Editing a minibinder against a phage tail assembly chaperone

Our target is a phage tail assembly chaperone: MSTVFKLQPDPNFKADVIIPRPGDSGGVLTFTFKHRPVKALAEFEKMTDKTASDFLVTIVSDWSLAEPCTRENLETLIDNYPGAMQAIMAVYYQELTGNREKN

Our first template is this 69-residue minibinder: MSRRARRSFNNRLFRMFLKFMRKLRSMEREFRSSRDGSPEAFRERIRRTFREMMEEMRRFMERVLREEQ

The two are predicted to dock like this:
């Protein structure tokens, strides 16, 4: 059965994020991100007094890890993998806006 | 790195991303107010600004992590 076109797009999209790890090229983690219109950029501006974990719970609904995708576990990820926050934000922006960097 | 330092590190990265988002909004306003602006030049300017943000973040991360060694 093929994917059926819908008038209303799905509320989420999936994208792979490469999480840097010491001594290695990084692990791939698939996130389910919340679909937002391009104009949602103004809403991100309103988050100037929020934390990194506040942003993550706002944009992420699930992930490919066996652990549940909770605020606590998202915090553990970015605490354990210092490059994770940058990687997640970059992929989210590029996929949301269609402004992917070539290579 | 202590728990407080890890929170600060990640919050700093998030604030750099917000600075980038604010700059994008300013650039969009300039583009929309210009009747003769090139969409291709605008997209390239956005890409350059994104690369500059990513470099700023990378340098910050390298500095902090090197100091923890």
């Amino acid at each position: 059965m093929s994917t059926v076109f819908k008038l209303q797009p799905d509320p989420n999209f999936k994208a792979d994020v490469i999480i840097p790890r010491p001594g290695d090229s990084g692990g791939v983690l698939t996130f389910t991100f919340k679909h937002r219109p391009v104009k949602a950029l103004a809403e991100f501006e309103k988050m100037t007094d929020k934390t990194a974990s506040d942003f993550l719970v706002t944009i992420v609904s699930d992930w490919s890890l066996a652990e549940p995708c909770t605020r606590e576990n998202l915090e553990t990820l970015i605490d354990n993998y210092p490059g994770a926050m940058q990687a997640i934000m970059a992929v989210y922006y590029q996929e949301l806006t269609g402004n992917r960097e070539k290579n | 790195m202590s728990r407080r330092a890890r929170r600060s590190f990640n919050n700093r990265l998030f604030r750099m991303f917000l600075k980038f988002m604010r700059k994008l909004r300013s650039m969009e306003r300039e583009f929309r107010s210009s009747r003769d602006g090139s969409p291709e030049a605008f997209r390239e300017r956005i890409r350059r600004t994104f690369r500059e943000m990513m470099e700023e973040m990378r340098r910050f991360m390298e500095r902090v992590l090197r100091e923890e060694q």

Every structure and every effect on binding here is a computational call, and none is measured.

1. We begin by changing the binder's F to L at position 17, R to K at 22 and R to H at 47. On the target, F17 touches F55, M89 and Y93, R22 meets E45, and R47 grazes R100 and E101. The predicted effect on binding is strongly negative. No reliable pose emerges, so we can only suspect the lost aromatic ring.

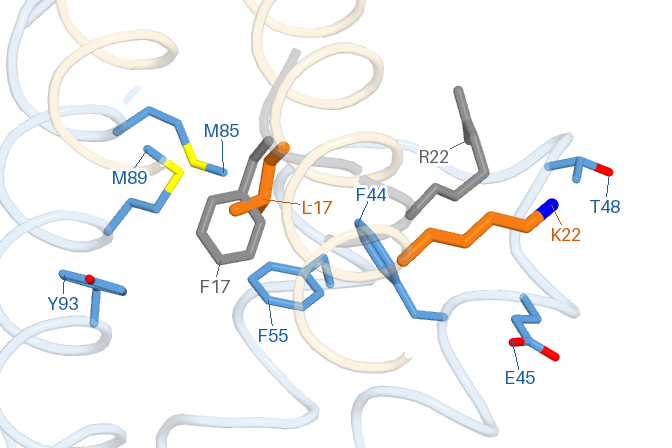
F to L at 17 and R to K at 22 near target E45, F55 and Y93, with old side chains gray, new ones orange and target residues blue. Dashes in these pictures mark polar contacts in a single prediction; only those that persist from model to model count as bonds in the text.

2. Next come F to V at position 9, F to Q at 14 and R to H at 22. F9 rests on target P82, F14 on target K50, T51, A52 and F55, and R22 on target E45. With these edits, binding is expected to fall sharply. The mutant cannot be placed confidently, perhaps because losing both rings removes too much nonpolar surface.

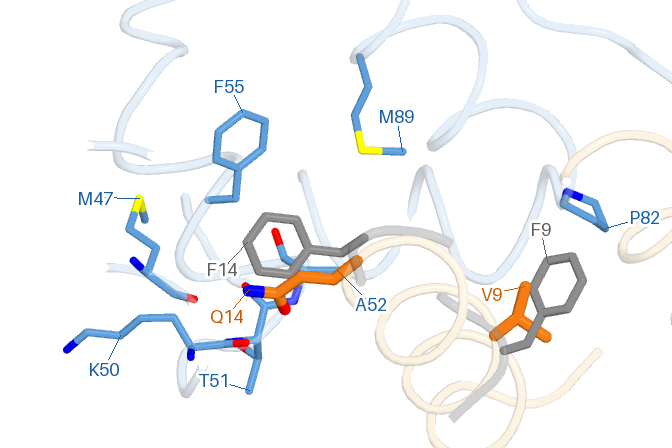
F to Q at 14 and F to V at 9, laid onto the template's pose, near target A52, F55 and P82.

3. This mutant has F to W at position 17, R to W at 47 and L to K at 65. F17 lies against target F55, M89 and Y93, R47 skims target R100 and E101, and L65 covers target P82. The computed verdict: strongly destabilizing for binding. Again there is no dependable pose. Tryptophan may be too bulky, or lysine too polar against proline.

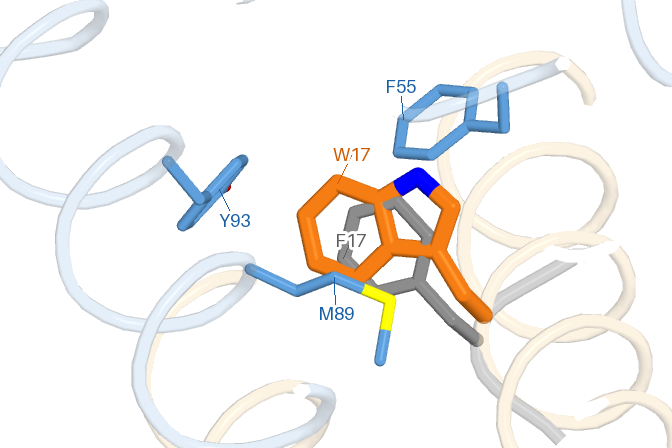
F to W at 17 near target F55, M89 and Y93.

4. Now we take F to Y at position 17, L to P at 18 and E to K at 28. F17 has the same partners, L18 touches target F44, and E28 has no steady contact. Predicted affinity is greatly reduced. The binder shifts, with Y17 leaving target F55 and P18 meeting target Y93. Proline, lacking a backbone hydrogen-bond donor, probably disturbs the first helix.

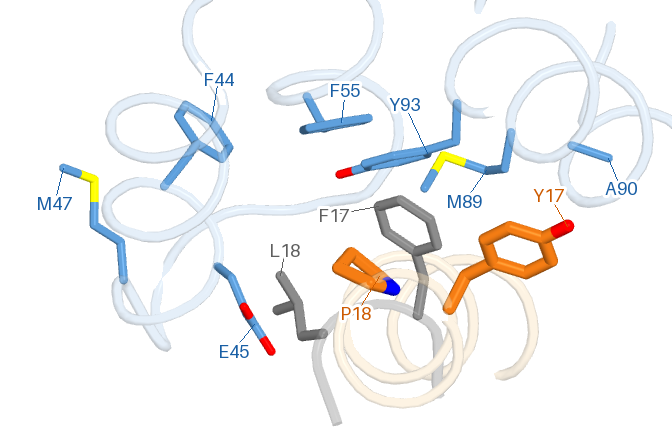
F to Y at 17 and L to P at 18 near target F44, F55 and Y93.

5. Consider R to M at position 6, R to D at 25 and R to N at 58. R6 touches target D79, R25 forms a salt bridge with target E45, and R58 brushes target Q86. The modelled effect on binding is positive, and this becomes the template. M6 adds target P82, D25 meets target K39, and N58 hydrogen-bonds to target Q86. The binder's R15 also gains hydrogen bonds to the target backbone at E45 and M47. Together, these may outweigh the lost bridge.

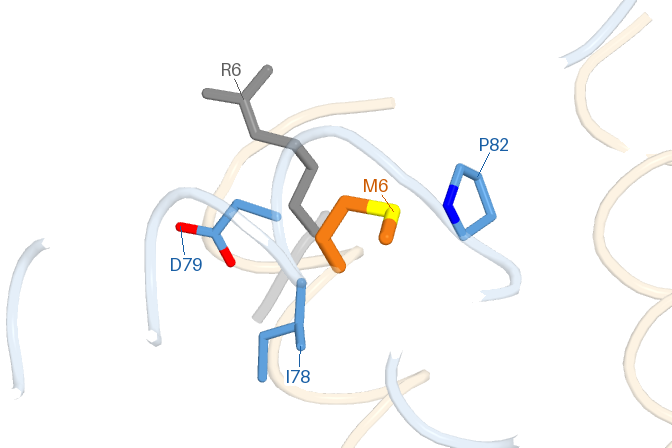
R to M at 6 near target I78, D79 and P82.

6. Here the edits are L to A at position 18, L to V at 24 and M to I at 27. L18 touches target F44 and E45, L24 touches target V38 and Y93, and M27 has no steady partner. With these applied, binding is predicted to be enhanced, and we carry all three into the template. A18 and V24 keep those partners, while I27 stays free. Binder M21 gains target Y93, and binder R22 hydrogen-bonds to the backbone of target A42. Smaller side chains may let the helix settle closer.

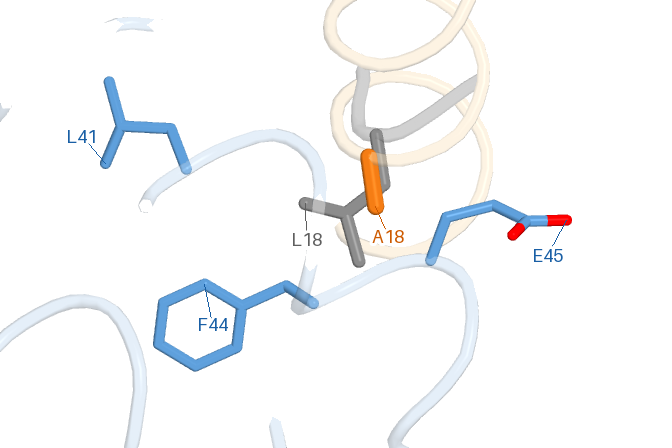
L to A at 18 near target L41, F44 and E45.

7. We move to L to T at position 13, A to I at 18 and I to V at 46. On the target, L13 contacts M85, A18 contacts F44 and E45, and I46 grazes Y93 and N99. The predicted verdict: strongly destabilizing for binding. Although I18 adds target F55 and V46 rests on target Y93, T13 loses target M85. Threonine may be too short and polar to replace that packing.

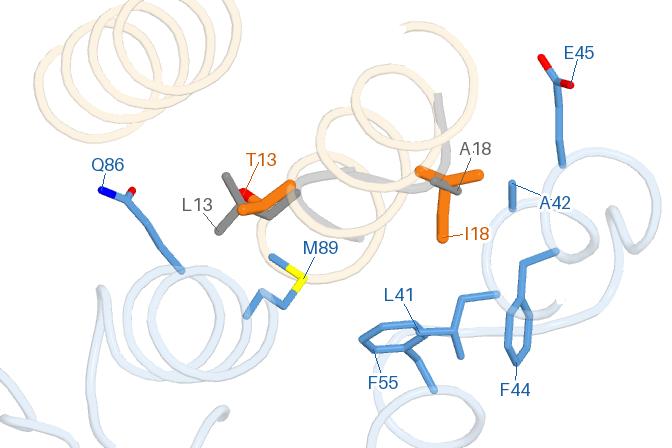
A to I at 18 and L to T at 13 near target F44, F55, Q86 and M89.

8. This mutant carries F to M at position 9, M to L at 21 and R to A at 47. F9 touches target P82, M21 sits among target V38, L41, A42 and Y93, and R47 skims target N99. Computed affinity is essentially unchanged, so the template stays. M9 and A47 make no steady contact, suggesting peripheral roles, while the similarly sized L21 keeps every partner except V38.

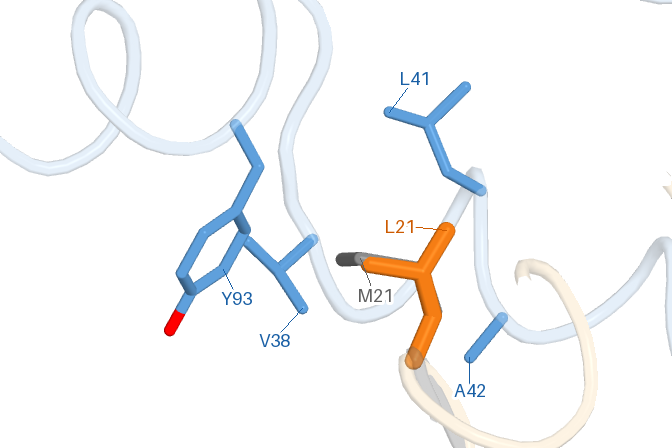
M to L at 21 near target V38, L41, A42 and Y93.

9. Next are R to T at position 15, V to L at 24 and D to Q at 25. R15 hydrogen-bonds to the target backbone at F44, E45 and M47, V24 touches target V38 and Y93, and D25 touches target A42. The expected effect on binding is strongly negative. T15 loses contact, L24 keeps only Y93, and Q25 keeps A42. Threonine is probably too short to reach those backbone carbonyls.

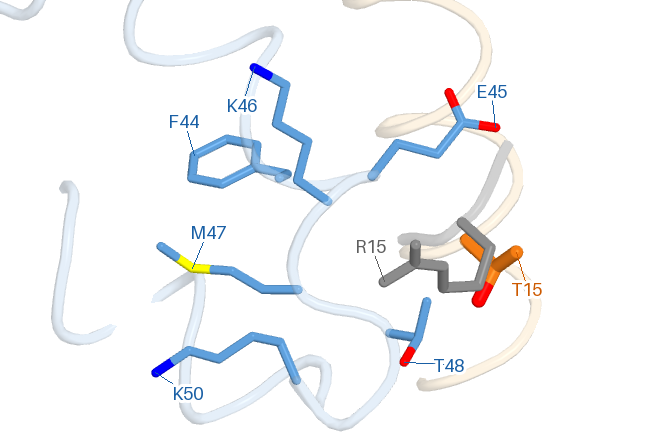
R to T at 15 near target F44, E45 and M47.

10. Now take L to K at position 13, R to L at 15 and V to N at 24. L13 rests on target M85, R15 holds the target backbone, and V24 meets target V38 and Y93. With these edits, modelled binding is greatly reduced. K13 hydrogen-bonds to the backbone of target P82, and N24 to target Y93, but L15 has no steady partner. The new bonds apparently cannot replace the lost packing and arginine's hold.

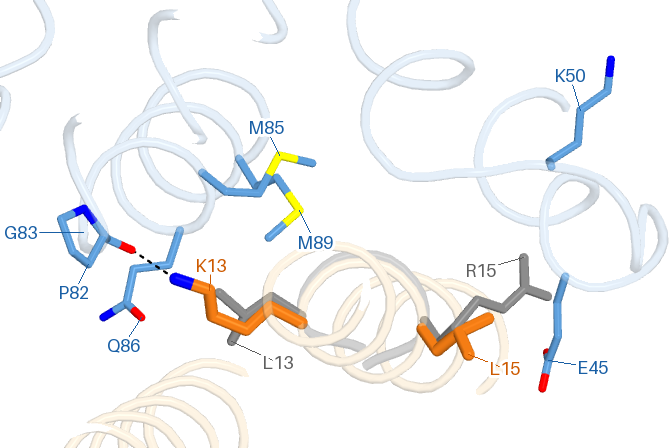
L to K at 13 and R to L at 15 near target E45, P82 and M85.

11. We turn to L to F at position 13, R to K at 15 and F to Y at 17. On the target, L13 touches M85, R15 bonds to F44, E45 and M47, and F17 touches F55, M89 and Y93. The computed verdict: destabilizing for binding. F13 adds target Q86 and M89, and Y17 adds hydrogen bonds to the target backbone, but K15 loses the bond to E45. Lysine may be unable to match arginine's broad spread of donors.

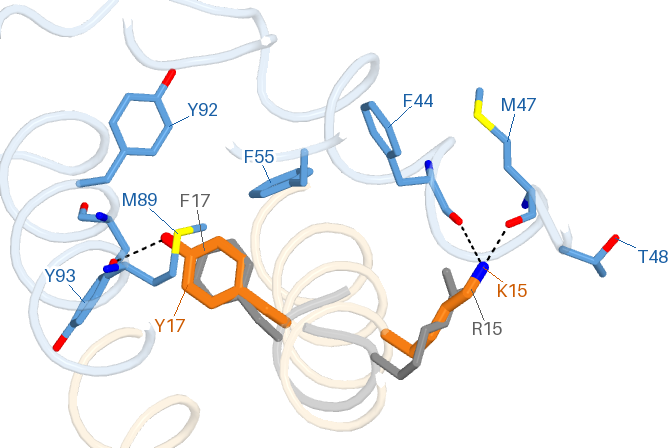
R to K at 15 and F to Y at 17 near target F44, M47, M89 and Y93.

12. Here we have N to G at position 11, K to R at 19 and F to V at 50. N11 touches target T51 and hydrogen-bonds to the backbone of target A52, K19 brushes target E45, and F50 covers target A90, Y93 and Q94. Predicted affinity drops steeply. G11 only grazes A52, R19 rests on E45, and V50 trades A90 and Q94 for target T97. The lost bond, glycine's flexibility and the missing ring could each contribute.

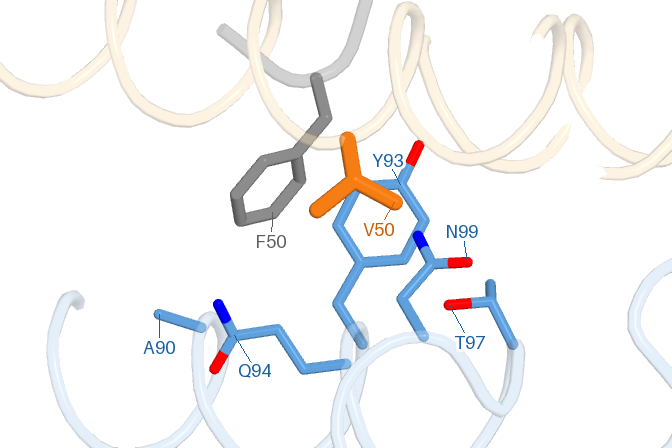
F to V at 50 near target A90, Y93, Q94 and T97.

13. Consider F to L at position 14, A to L at 18 and I to L at 46. F14 touches target F44, K50, T51, A52 and F55, A18 touches target F44 and E45, and I46 skims target Y93 and N99. The predicted effect on binding is about neutral, and the template stays. L14 keeps A52 and F55 and finds target M85, L18 adds target F55, and L46 remains marginal. The larger residue at 18 may offset the smaller one at 14.

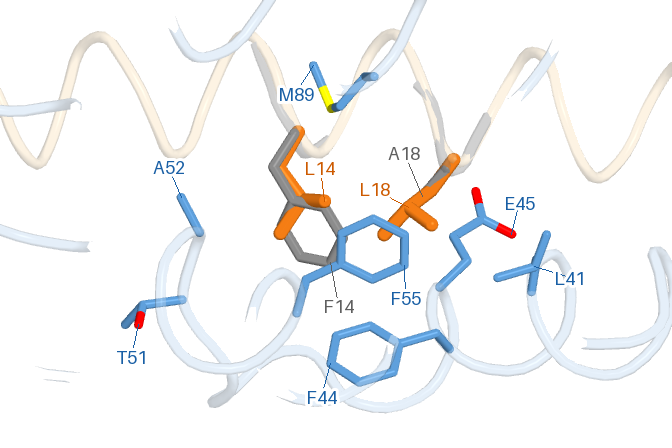
F to L at 14 and A to L at 18 near target F44, A52 and F55.

14. This mutant combines R to K at position 7, A to V at 18 and M to L at 21. On the target, R7 grazes E75 and D79, A18 meets F44 and E45, and M21 meets V38, L41, A42 and Y93. With these applied, binding is expected to be maintained, and we keep the template. K7 forms a salt bridge with target D79, while V18 and L21 both add target F55. Losses elsewhere, including binder M57 against target M89, may cancel those gains.

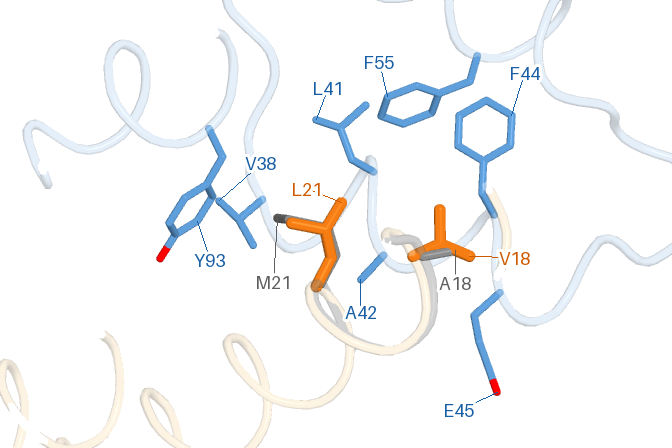
M to L at 21 and A to V at 18 near target L41, F44 and F55.

15. Next come N to Y at position 10, M to F at 21 and E to I at 28. N10 hydrogen-bonds to the backbone of target I78, M21 sits among target V38, L41, A42 and Y93, and E28 touches target V38. The modelled verdict: strongly destabilizing for binding. Y10 lies against target A52, I78 and M85 without that bond, F21 loses V38, and I28 keeps it. The missing bond or crowding by either ring could be responsible.

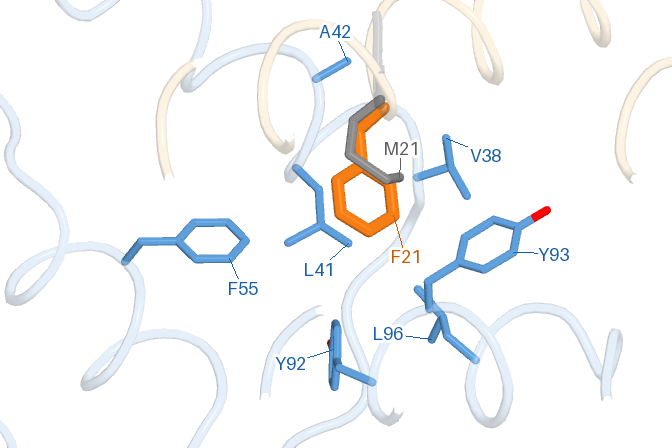
M to F at 21 near target V38, L41, A42 and Y93.

16. Now we try F to Y at position 17, F to M at 20 and E to R at 28. F17 touches target F55, M89 and Y93, F20 touches target Y93, and E28 touches target V38. Computed affinity is reduced. All those partners remain, and Y17 adds hydrogen bonds to the target backbone at M89 and Y93, so the contacts do not explain the result. Burying a hydroxyl may cost more than its bonds return.

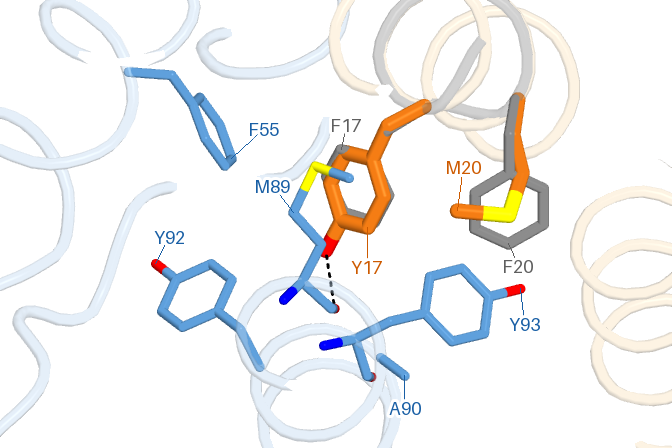
F to Y at 17 and F to M at 20 near target F55, M89 and Y93.

17. Here the edits are M to Y at position 6, L to M at 13 and D to M at 25. On the target, M6 touches D79 and P82, L13 touches M85, and D25 touches A42. The predicted effect on binding is negative. Y6 keeps only P82, M13 makes only glancing contacts, and M25 moves to target V38 and K39. Binder M21 loses target V38 and Y93, suggesting looser packing along the helix.

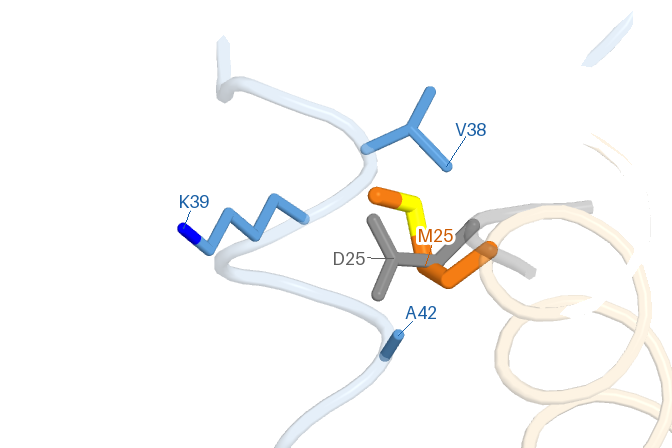
D to M at 25 near target V38, K39 and A42.

The best design by prediction is mutant 6. It carries R to M at position 6, L to A at 18, L to V at 24, R to D at 25, M to I at 27 and R to N at 58.

Its sequence is: MSRRAMRSFNNRLFRMFAKFMRKVDSIEREFRSSRDGSPEAFRERIRRTFREMMEEMNRFMERVLREEQ

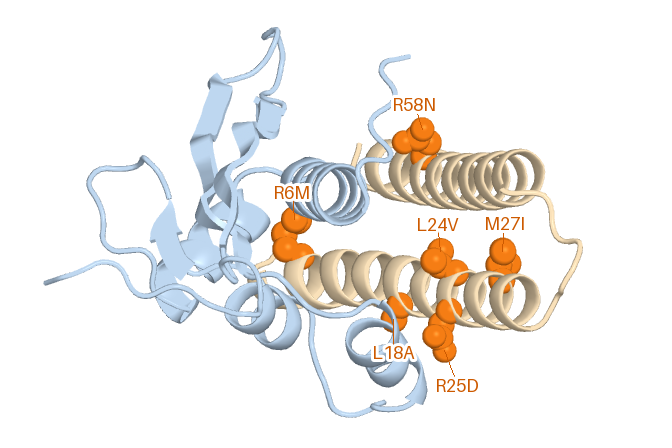
The whole final complex, with the target pale blue, the binder pale orange and side chains that differ from the start as orange spheres.

So what does this target want? Because the edits come in groups, lessons about single positions are inferences. The predictions favor a nonpolar binder face: L13 on target M85, F14 and F17 around target F55, and F17, F20, M21 and F50 around target Y93. They also favor hydrogen bonds from binder N10, N11 and R15 to the target backbone, and from N58 to target Q86. Binder position 18 appears to accept alanine, valine or leucine, and leucine can serve at 21, or at 14 alongside leucine at 18.

Mutants fare worse in the predictions when they replace F17, L13 or R15, even conservatively. The predictions also caution against proline in the first helix, removing the asparagines at 10 and 11, placing a ring at 21, or shrinking the side chain at 50.